# Reading a Nanobody Interface, One Substitution at a Time

The target is a sigma 54-interacting transcriptional regulator from Bacillus.

Target sequence: MAKQFTKNDQPVLITGEIGTGKSRFAQEMAHSFAAQASMKYIYCPIVDEVTLQEAFTHAANHVLYLDEVSAFSIPMQHQVIRFLEDSPATKIIASSSLSLEAMSVSSSFLPELFYRLNVLHIP

Starting nanobody, with residues numbered sequentially along the chain: EVQLVESGGGLVQTGDSLRLSCAASGSTDDLYIMAWFRQAPGKQRELVARVTFYGTTLYADFAKVRFTISRDTAKQTVYLQMSSLRPEDTAVYYCAVQAPAGPYWGQGTQVTVSS

In silico complex, binder last:
């Protein structure tokens, strides 16, 4: 499974309740993808707009792992959308223990970001 | 795996300053964020401050004025300079790093501020 997701630049979305092993799964995939590149781990609940911009500015030659991406504010979600548009070659792996689809319905998560991340979905 | 060793805690009086240090060792290649948390008796652990590899900081509201976080990336060490200490700052202070295998915590260092 992990090998089939490591050869392209498409985002990967990993979902599941806390404690279901999704972080370990993400690490395995990122290490497989990033054999020559470093992974930059971003725990979204403790990251603000300035820190997210810093991470994006230094993203070259990294795989970005956005852990618990549901924690991003709407402005930060727009930052991610712009980064995906500006840097399509950078591999992004995102995780969420909350349903991003449900949050899109309730306007807590941008539908555009959900659809951009939900290209290679791992439940 | 990352091991974290905190130092610099102790008993001080109200108004004193302390500098905490935390050295990280082991698999430290990709430590982007290093942080200080604290836990007072009977309370939940709370973020004090964190700093990125490039120096960008974030502080809890209670820490913004009196505390300064800094980092020596060559030594993989994070510091917390605490000034104008108050009795309510009494807590065990923990160093933390956020890494793909999960957060790593030190054993903590006690800071006690007497009246």
């Amino acid at each position: 499974m992990a090998k089939q997701f490591t050869k392209n630049d498409q985002p990967v979305l990993i979902t599941g309740e806390i404690g279901t092993g999704k972080s370990r799964f993400a690490q395995e995939m990122a290490h497989s993808f990033a054999a020559q590149a470093s992974m930059k781990y971003i725990y979204c609940p403790i990251v603000d707009e300035v820190t997210l911009q810093e991470a994006f500015t230094h993203a070259a030659n990294h795989v970005l792992y956005l852990d618990e991406v549901s924690a991003f504010s709407i402005p930060m979600q727009h930052q991610v959308i712009r980064f995906l548009e500006d840097s399509p070659a950078t591999k992004i792996i995102a995780s969420s223990s909350l349903s991003l689809e449900a949050m899109s319905v309730s306007s807590s998560f941008l539908p555009e970001l959900f659809y951009r991340l939900n290209v290679l979905h791992i439940p | 795996e990352v091991q974290l060793v905190e130092s610099g805690g102790g008993l001080v009086q109200t108004g004193d300053s302390l500098r905490l240090s935390c050295a990280a060792s082991g698999s430290t290649d990709d430590l982007y964020i290093m942080a200080w948390f604290r836990q007072a008796p009977g309370k939940q652990r709370e973020l004090v401050a964190r700093v990125t590899f490039y120096g960008t900081t974030l502080y809890a509201d209670f820490a913004k004025v009196r505390f300064t976080i800094s980092r020596d990336t060559a030594k993989q060490t994070v510091y917390l300079q605490m000034s104008s200490l108050r009795p309510e700052d009494t807590a065990v202070y923990y160093c933390a790093v956020q890494a793909p295998a999960g957060p790593y915590w030190g054993q903590g260092t006690q800071v006690t501020v007497s009246s």

Every structure and binding outcome described here is a computed prediction; nothing has been measured.

## Round 1: Thr56→Ser

The starting nanobody is the first current lead, and this round changes one residue in its CDR2. Mutation: Thr56→Ser; predicted binding call: weakened relative to the current lead. In the lead, the binder's Thr56 packs against the target's Thr51 and hydrogen-bonds to the target's Glu54. The serine variant has no reliable modelled placement, so its new contacts are unknown. Serine keeps the hydroxyl but lacks threonine's methyl group, so lost packing is a plausible reason. The lead stays as it was.

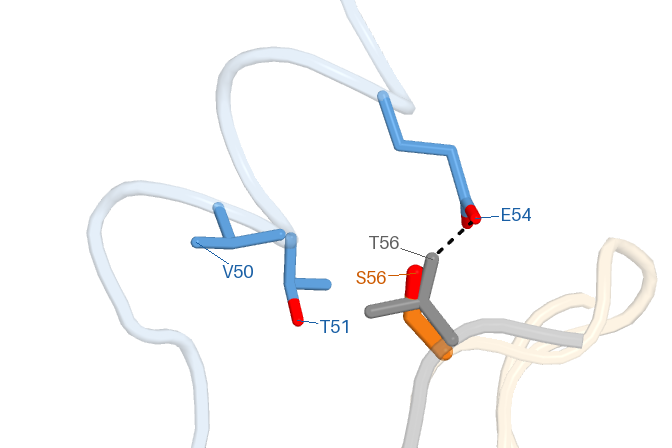
Thr56→Ser beside target residues Val50, Thr51 and Glu54, with the old side chain in gray, the new one in orange and the target's residues in blue. The close-ups each come from a single predicted structure, whose polar contacts are dashed; the text follows the consensus of the predictions, so the two can differ.

## Round 2: Pro103→Leu

Position 103 lies in CDR3, where the lead's proline makes no lasting contact with the target. With Pro103→Leu introduced, the predicted affinity of the binder for the target rises. Leu103 now packs on the target's Tyr43, and the neighboring Gln98 adds packing on Ile42. Other contacts disappear: Ile33 no longer packs steadily on Ile46, Thr56 on Thr51, or Leu58 on Asp48. A likely reason for the net gain is that leucine offers a flexible, greasy side chain to an aromatic partner. This variant becomes the current lead.

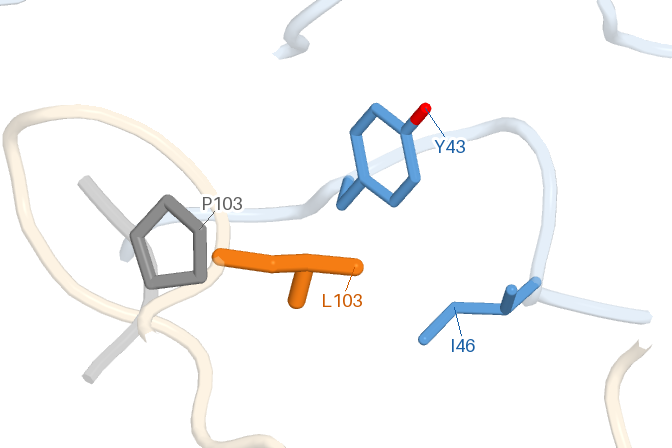
Pro103→Leu near target residues Tyr43 and Ile46.

## Round 3: Thr52→Arg

Thr52 is a CDR2 residue that both hydrogen-bonds to and packs against the target's Glu54. Against the target, the Thr52→Arg form is predicted to perform far worse than the current lead. No dependable placement of the arginine emerges, so what replaces the threonine's contacts cannot be said. Opposite charges should attract here, since arginine is positive and Glu54 negative. The larger side chain's bulk is therefore the likelier problem. The lead is unchanged.

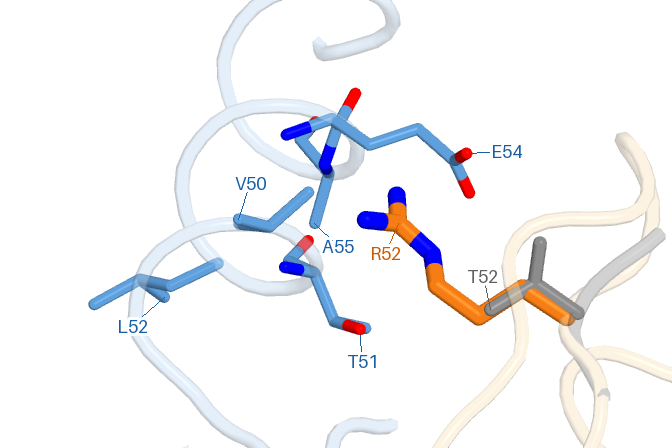
Thr52→Arg, laid onto the earlier design's pose, with target residues Val50, Thr51, Leu52, Glu54 and Ala55.

## Round 4: Asp30→Gly

Asp30 belongs to CDR1, at the edge of the interface. Under Asp30→Gly, the predicted affinity of this binder moves downward. The aspartate only grazes the target's Ser38 and Met39, and the glycine makes no lasting contact at all. So little contact is lost that the interface alone hardly explains the result. Glycine is unusually flexible, and a looser CDR1 may be part of the cost. The lead carries on without this substitution.

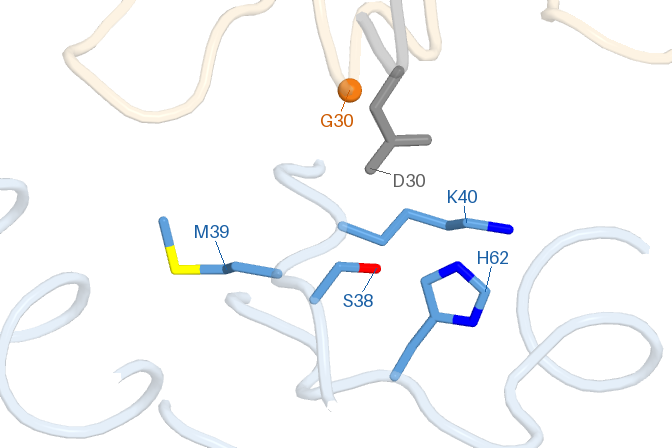
Asp30→Gly near target residues Ser38, Met39, Lys40 and His62.

## Round 5: Ile33→Asn/Gln98→Ala/Pro100→Leu

Three substitutions arrive together, one in CDR1 and two in CDR3. As far as binding the target goes, Ile33→Asn/Gln98→Ala/Pro100→Leu is predicted to be strongly detrimental. In the lead, Ile33 lies close to the target's Ile46 and Val47. Gln98 hydrogen-bonds to the backbone of Tyr41 and packs on Tyr41, Ile42 and Tyr43. Pro100 packs on Tyr41, while its own backbone hydrogen-bonds to Ser23. The variant's placement is too uncertain to show which of these survive. One plausible contributor is alanine's inability to replace glutamine's side-chain hydrogen bond, but the three effects cannot be separated. The lead stands.

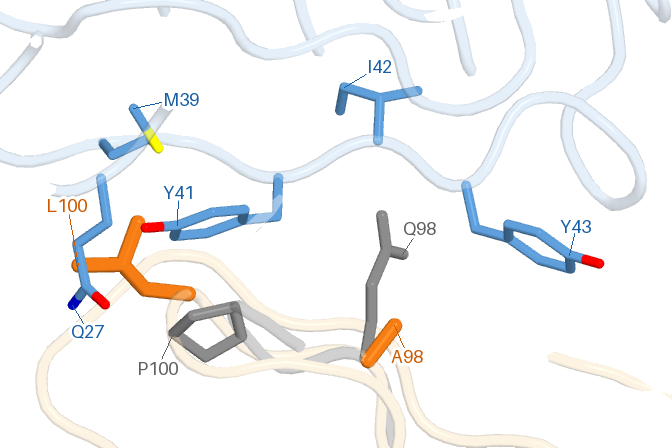
Gln98→Ala and Pro100→Leu, laid onto the earlier design's pose, with target residues Gln27, Met39, Tyr41, Ile42 and Tyr43.

## Round 6: Leu103→Thr

This round returns to position 103 in CDR3, where the lead now carries leucine packed on the target's Tyr43. Mutation: Leu103→Thr; predicted binding call: weakened relative to the current lead. The threonine has no trustworthy modelled position, so its contacts remain open. Threonine is smaller and more polar than leucine, which probably makes it a poorer partner for an aromatic ring. Leucine stays in the lead.

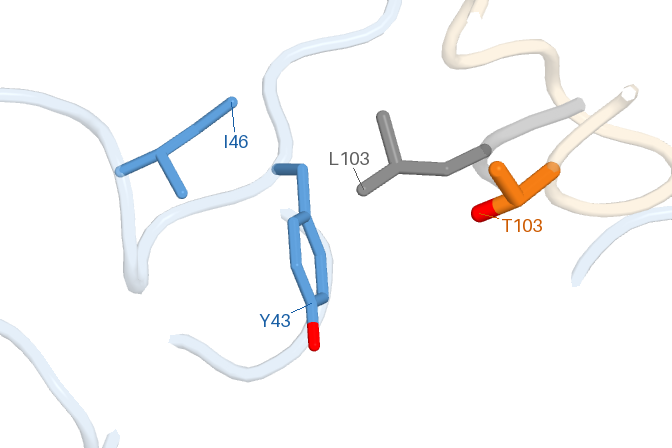
Leu103→Thr near target residues Tyr43 and Ile46.

## Round 7: Tyr54→Asp/Ala99→Thr/Pro100→Ser

One CDR2 substitution joins two in CDR3. With Tyr54→Asp/Ala99→Thr/Pro100→Ser introduced, the predicted affinity of the binder for the target falls. Tyr54 packs on the target's Glu54 and His58 in the lead, whereas Asp54 holds no lasting contact. Thr99 merely brushes Tyr41, as Ala99 does. Ser100 gives up the link to Ser23 and the packing on Tyr41 for a backbone-to-backbone hydrogen bond with Tyr41.

The whole pose also shifts. Ile33 and Gln98 gain packing on Ile46, and Leu103 on Tyr41, but Tyr32 loses its hydrogen bond to Glu54 and its packing on Ala55, and Arg50 its packing on Thr51. An aspartate near the target's negative Glu54 is a plausible liability, though the trio hides each member's share. The lead is kept.

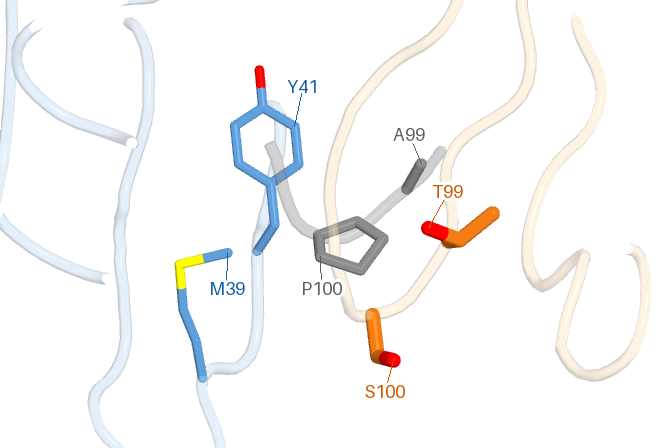
Ala99→Thr and Pro100→Ser near target residues Met39 and Tyr41, with the old binder laid onto the new pose.

## Round 8: Tyr54→Phe

Here CDR2 position 54 changes alone. Against the target, the Tyr54→Phe form is predicted to perform worse than the current lead. Phe54 still packs on the target's Glu54 and His58, just as the tyrosine does. Elsewhere, Pro100 loses its packing on Tyr41. The two side chains differ only by a hydroxyl, so the loss of that polar group beside two polar target residues may matter. The lead retains tyrosine.

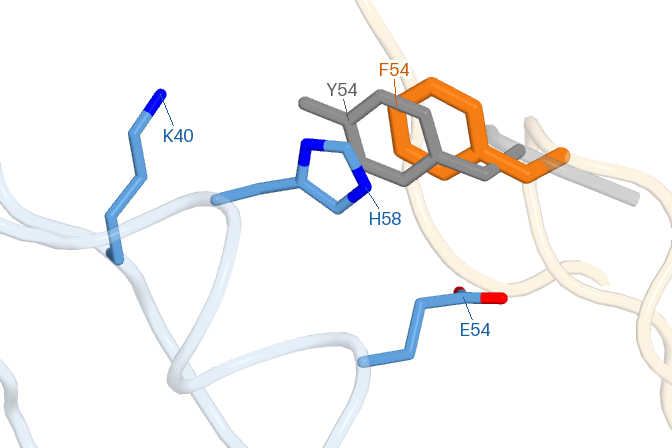
Tyr54→Phe near target residues Lys40, Glu54 and His58.

## Round 9: Leu58→Tyr/Ala99→Leu/Leu103→Val

This set touches the end of CDR2 and two places in CDR3. Under Leu58→Tyr/Ala99→Leu/Leu103→Val, the predicted affinity of this binder moves sharply downward. In the lead, Leu58 has slight contact with the target's Ile46 and Asp48, Ala99 skims Tyr41, and Leu103 packs on Tyr43. None of the replacements can be placed with confidence. Two of them are larger than the originals and may crowd the interface, while valine is shorter than leucine at 103. Which change costs most is unresolved. The lead does not move.

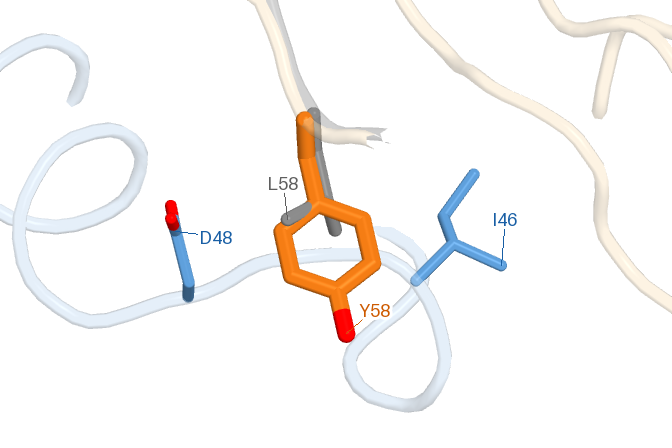
Leu58→Tyr near target residues Ile46 and Asp48.

## Round 10: Gly102→Arg

Gly102 sits in CDR3, where it lightly touches the target's Ser23 and Asp67. As far as binding the target goes, Gly102→Arg is predicted to be detrimental. Arg102 makes only a passing contact with Tyr41, and no salt bridge to Asp67 appears. Tyr32 gains packing on Thr51, but Pro100 loses its packing on Tyr41. A long, charged side chain that finds no partner probably disturbs a tight loop more than it helps. Glycine remains in the lead.

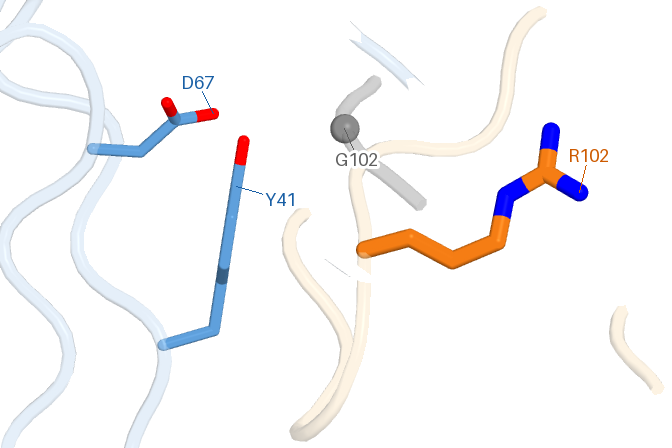
Gly102→Arg near target residues Tyr41 and Asp67.

## Round 11: Thr56→Val/Leu58→Val/Leu103→Tyr

Two CDR2 residues and one in CDR3 change at once. Mutation: Thr56→Val/Leu58→Val/Leu103→Tyr; predicted binding call: greatly weakened relative to the current lead. The lead's Thr56 hydrogen-bonds to the target's Glu54, Leu58 lies near Ile46 and Asp48, and Leu103 packs on Tyr43. The new side chains have no settled positions in the model. Valine has no hydroxyl, so it cannot replace the threonine's hydrogen bond, which may account for some of the loss. The shares of the other two stay unknown, and the lead is retained.

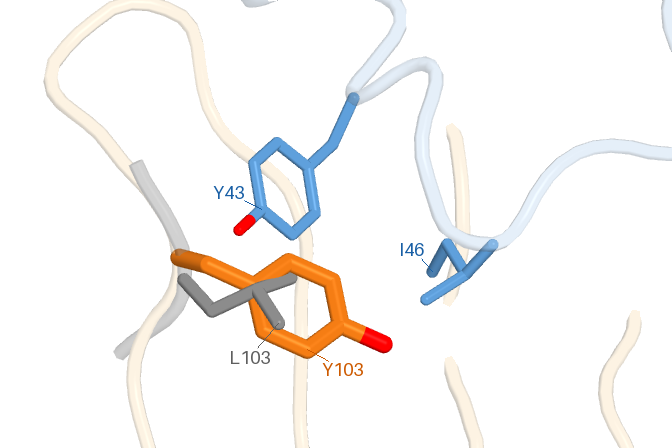
Leu103→Tyr near target residues Tyr43 and Ile46.

## Round 12: Thr52→Ser

CDR2 position 52 comes up again, now with a much gentler change. With Thr52→Ser introduced, the predicted affinity of the binder for the target falls. Thr52 hydrogen-bonds to the target's Glu54 and packs against it; the serine's placement is uncertain. Serine could still form a hydrogen bond, so the missing methyl group, and the packing it provides, is the likelier cause. Threonine stays.

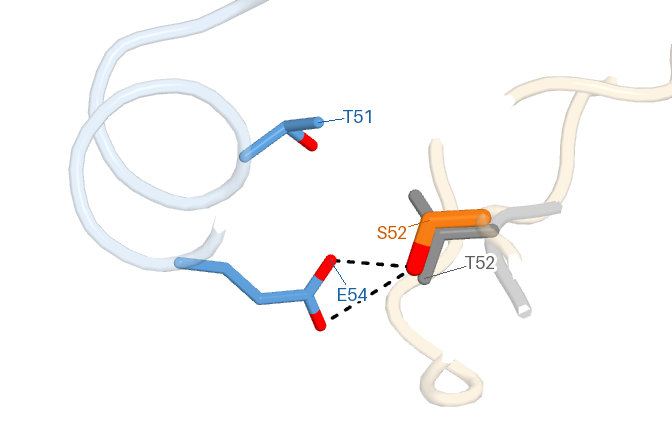
Thr52→Ser near target residues Thr51 and Glu54.

## Round 13: Ile33→Leu/Pro100→Ile/Leu103→Ile

All three substitutions, one in CDR1 and two in CDR3, introduce a hydrophobic residue. Against the target, the Ile33→Leu/Pro100→Ile/Leu103→Ile form is predicted to perform far worse than the current lead. The lead places Ile33 near the target's Ile46 and Val47, Pro100 on Tyr41 with a backbone hydrogen bond to Ser23, and Leu103 on Tyr43. The variant yields no reliable contacts to compare. Since hydrophobic character is preserved, altered side-chain shape is a reasonable suspect, at one position or several. The lead remains.

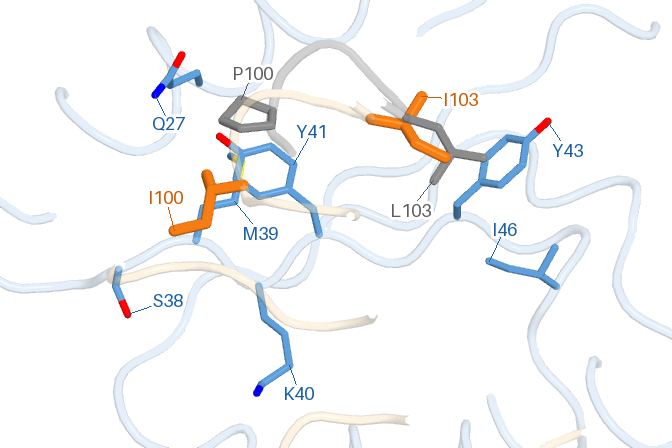
Pro100→Ile and Leu103→Ile, laid onto the earlier design's pose, with target residues including Met39, Tyr41, Tyr43 and Ile46.

## Round 14: Tyr32→Trp

Tyr32, in CDR1, packs on the target's Ile42, Glu54 and Ala55 and hydrogen-bonds to Glu54. Under Tyr32→Trp, the predicted affinity of this binder barely moves. Trp32 packs on Ile42, Val47, Thr51 and Ala55 but gives up both contacts with Glu54. Ile33 gains packing on Ile46, while Pro100 loses its packing on Tyr41. The larger aromatic surface may roughly offset the lost hydrogen bond. With no clear gain, the tyrosine design stays as the current lead.

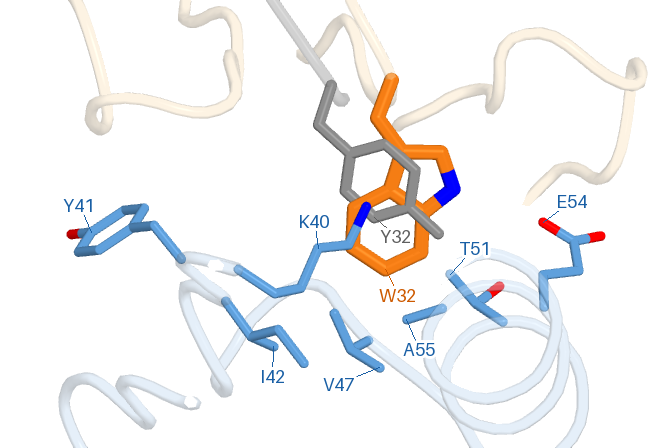
Tyr32→Trp near target residues including Ile42, Val47, Thr51, Glu54 and Ala55.

## Round 15: Leu103→Met

Position 103 in CDR3 now exchanges one flexible hydrophobic residue for another. As far as binding the target goes, Leu103→Met is predicted to be about neutral. Leu103 packs on the target's Tyr43, yet Met103 shows no lasting contact, so the contacts do not explain the level result. The two side chains are similar in size and greasiness, which may be why little changes. Leucine is carried forward.

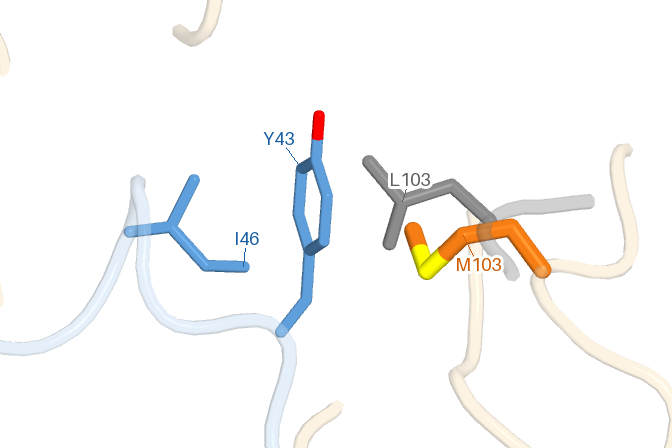
Leu103→Met near target residues Tyr43 and Ile46.

## Round 16: Tyr54→His/Leu58→Ala/Pro100→Ile

Two CDR2 substitutions combine with one in CDR3. Mutation: Tyr54→His/Leu58→Ala/Pro100→Ile; predicted binding call: about unchanged relative to the current lead. Tyr54's packing on the target's Glu54 and His58 gives way to a hydrogen bond from His54 to Asp48 and packing on Val50. Ala58 makes no lasting contact. Ile100 packs on His58, replacing proline's contacts with Ser23 and Tyr41.

The pose shifts as well: Ile33 gains packing on Ile46, Val47 and Thr51, while Tyr32 loses its hydrogen bond to Glu54 and its packing on Ala55, and Arg50 its hydrogen bond to Thr51. New hydrophobic packing probably balances the lost polar contacts. The lead is not replaced.

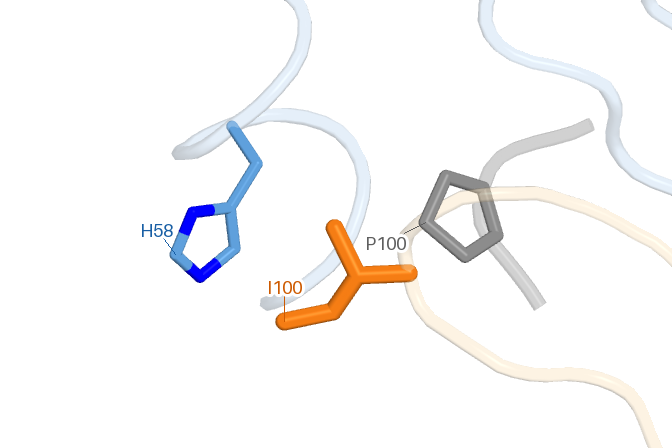
Pro100→Ile near target residue His58, with the old binder laid onto the new pose.

## Round 17: Ala101→Thr

Ala101, in CDR3, just reaches the target's Ser23. With Ala101→Thr introduced, the predicted affinity of the binder for the target rises. The backbone of Thr101 now hydrogen-bonds to the target's Gln27, while Pro100 loses its packing on Tyr41. Because the new bond comes from the backbone, the threonine side chain may help indirectly, its extra bulk favoring a different loop shape. This design becomes the current lead.

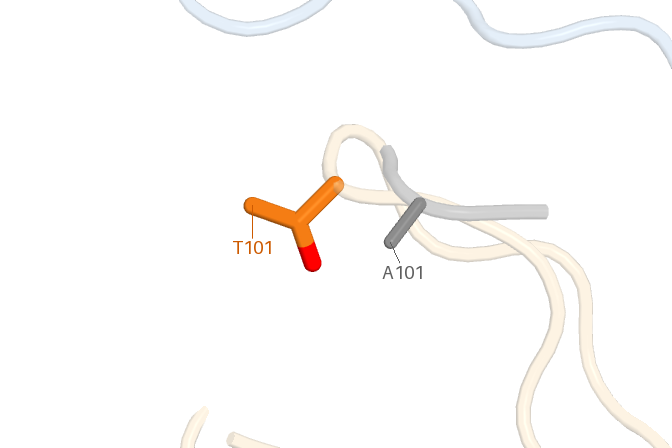
Ala101→Thr, with the old binder laid onto the new pose; no target residue is close enough to be drawn.

## Round 18: Gly102→Ala

The next CDR3 residue, Gly102, makes slight contact with the target's Tyr41 in the new lead. Against the target, the Gly102→Ala form is predicted to perform better than the current lead. Ala102 forms a backbone-to-backbone hydrogen bond with Tyr41, and the pose shifts. Ile33 gains packing on Val47 and Thr51, and the framework residue Phe37 on Tyr43. Tyr32 pays for this, losing its packing on Ile42 and Ala55 and its hydrogen bond to Glu54. Alanine is less flexible than glycine yet still small, which may steady the loop without crowding it. The alanine design takes over as the current lead.

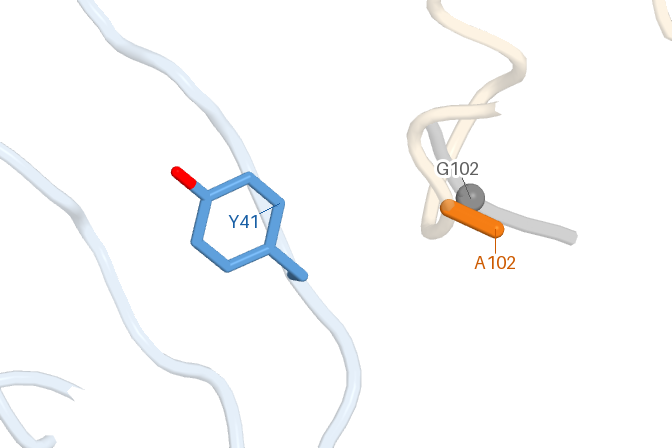
Gly102→Ala near target residue Tyr41, with the old binder laid onto the new pose.

## Round 19: Tyr32→Trp/Ile33→Val/Tyr54→Arg

Two neighboring CDR1 residues change along with one in CDR2. Under Tyr32→Trp/Ile33→Val/Tyr54→Arg, the predicted affinity of this binder moves upward. Tyr32 packs on the target's Thr51 and Glu54 in the lead; Trp32 packs on those two plus Ile42, Ala55 and His58. Val33 keeps only the Ile46 packing, dropping Val47 and Thr51. Arg54 packs on Val50, as Tyr54 does.

Around them, Phe37 gains packing on Ile46, and Phe53 on Val50 and Thr51, while Gln98 loses Val47 and Pro100 loses Glu54 and His58. Tryptophan's broad aromatic surface is a likely contributor, but the trio is not separated. This design becomes the current lead.

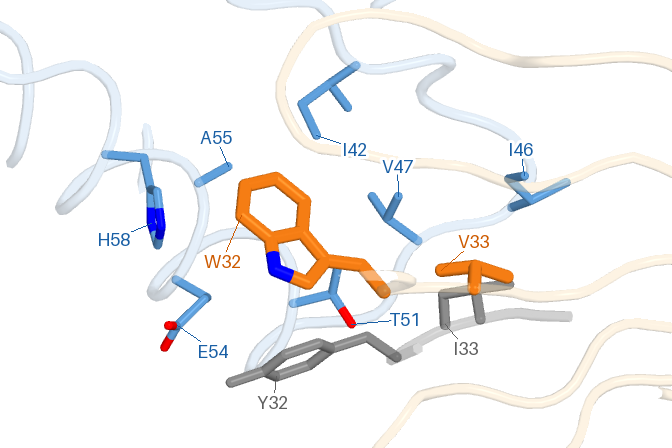
Tyr32→Trp and Ile33→Val near target residues including Ile42, Ile46, Thr51, Glu54 and His58.

## The overall best design

The best design overall is the one from round 19. It carries Tyr32→Trp, Ile33→Val, Tyr54→Arg, Ala101→Thr, Gly102→Ala and Pro103→Leu, and is predicted to bind far better than the starting nanobody.

Best design sequence: EVQLVESGGGLVQTGDSLRLSCAASGSTDDLWVMAWFRQAPGKQRELVARVTFRGTTLYADFAKVRFTISRDTAKQTVYLQMSSLRPEDTAVYYCAVQAPTALYWGQGTQVTVSS

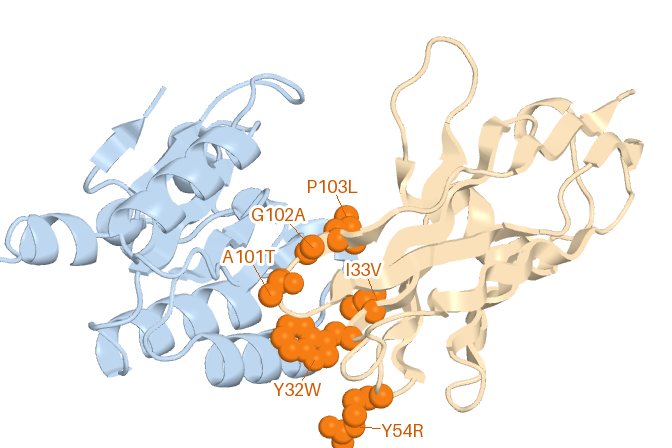
The whole final complex, with the target in pale blue, the binder in pale orange and the side chains that differ from the start as orange spheres.

## What this target wants from a binder

The predictions favor a binder that covers the target's hydrophobic and aromatic patch, around Ile42, Ile46, Val50, Tyr41 and Tyr43, while meeting the polar groups beside it.

In CDR1, position 32 suits a large aromatic residue. Tryptophan is level with tyrosine when tested alone, and it belongs to the combination that later improves the lead. Valine at 33 comes from that same combination, so its own value is unproven. Aspartate at 30 is favored over glycine.

In CDR2, threonine is the safest choice at 52 and 56: even serine is predicted to weaken binding at either place, and arginine at 52 costs far more. Position 54 seems to want a polar group, since phenylalanine alone falls behind tyrosine. Arginine there appears only in a winning combination and aspartate only in a losing one, so both readings are tentative. Arg50 contacts the target in both the starting and best designs, but was never varied.

In CDR3, position 103 calls for a flexible hydrophobic side chain: leucine improves on proline, methionine matches leucine, and threonine is worse. Valine, isoleucine and tyrosine appear there only in losing combinations. Threonine at 101 and small alanine at 102 are favored, while arginine at 102 is best avoided. Gln98 reaches the backbone of Tyr41 and Tyr43 in the best design and is worth keeping, although its removal was tested only alongside other changes. The same caution applies to Pro100, whose replacements were never isolated.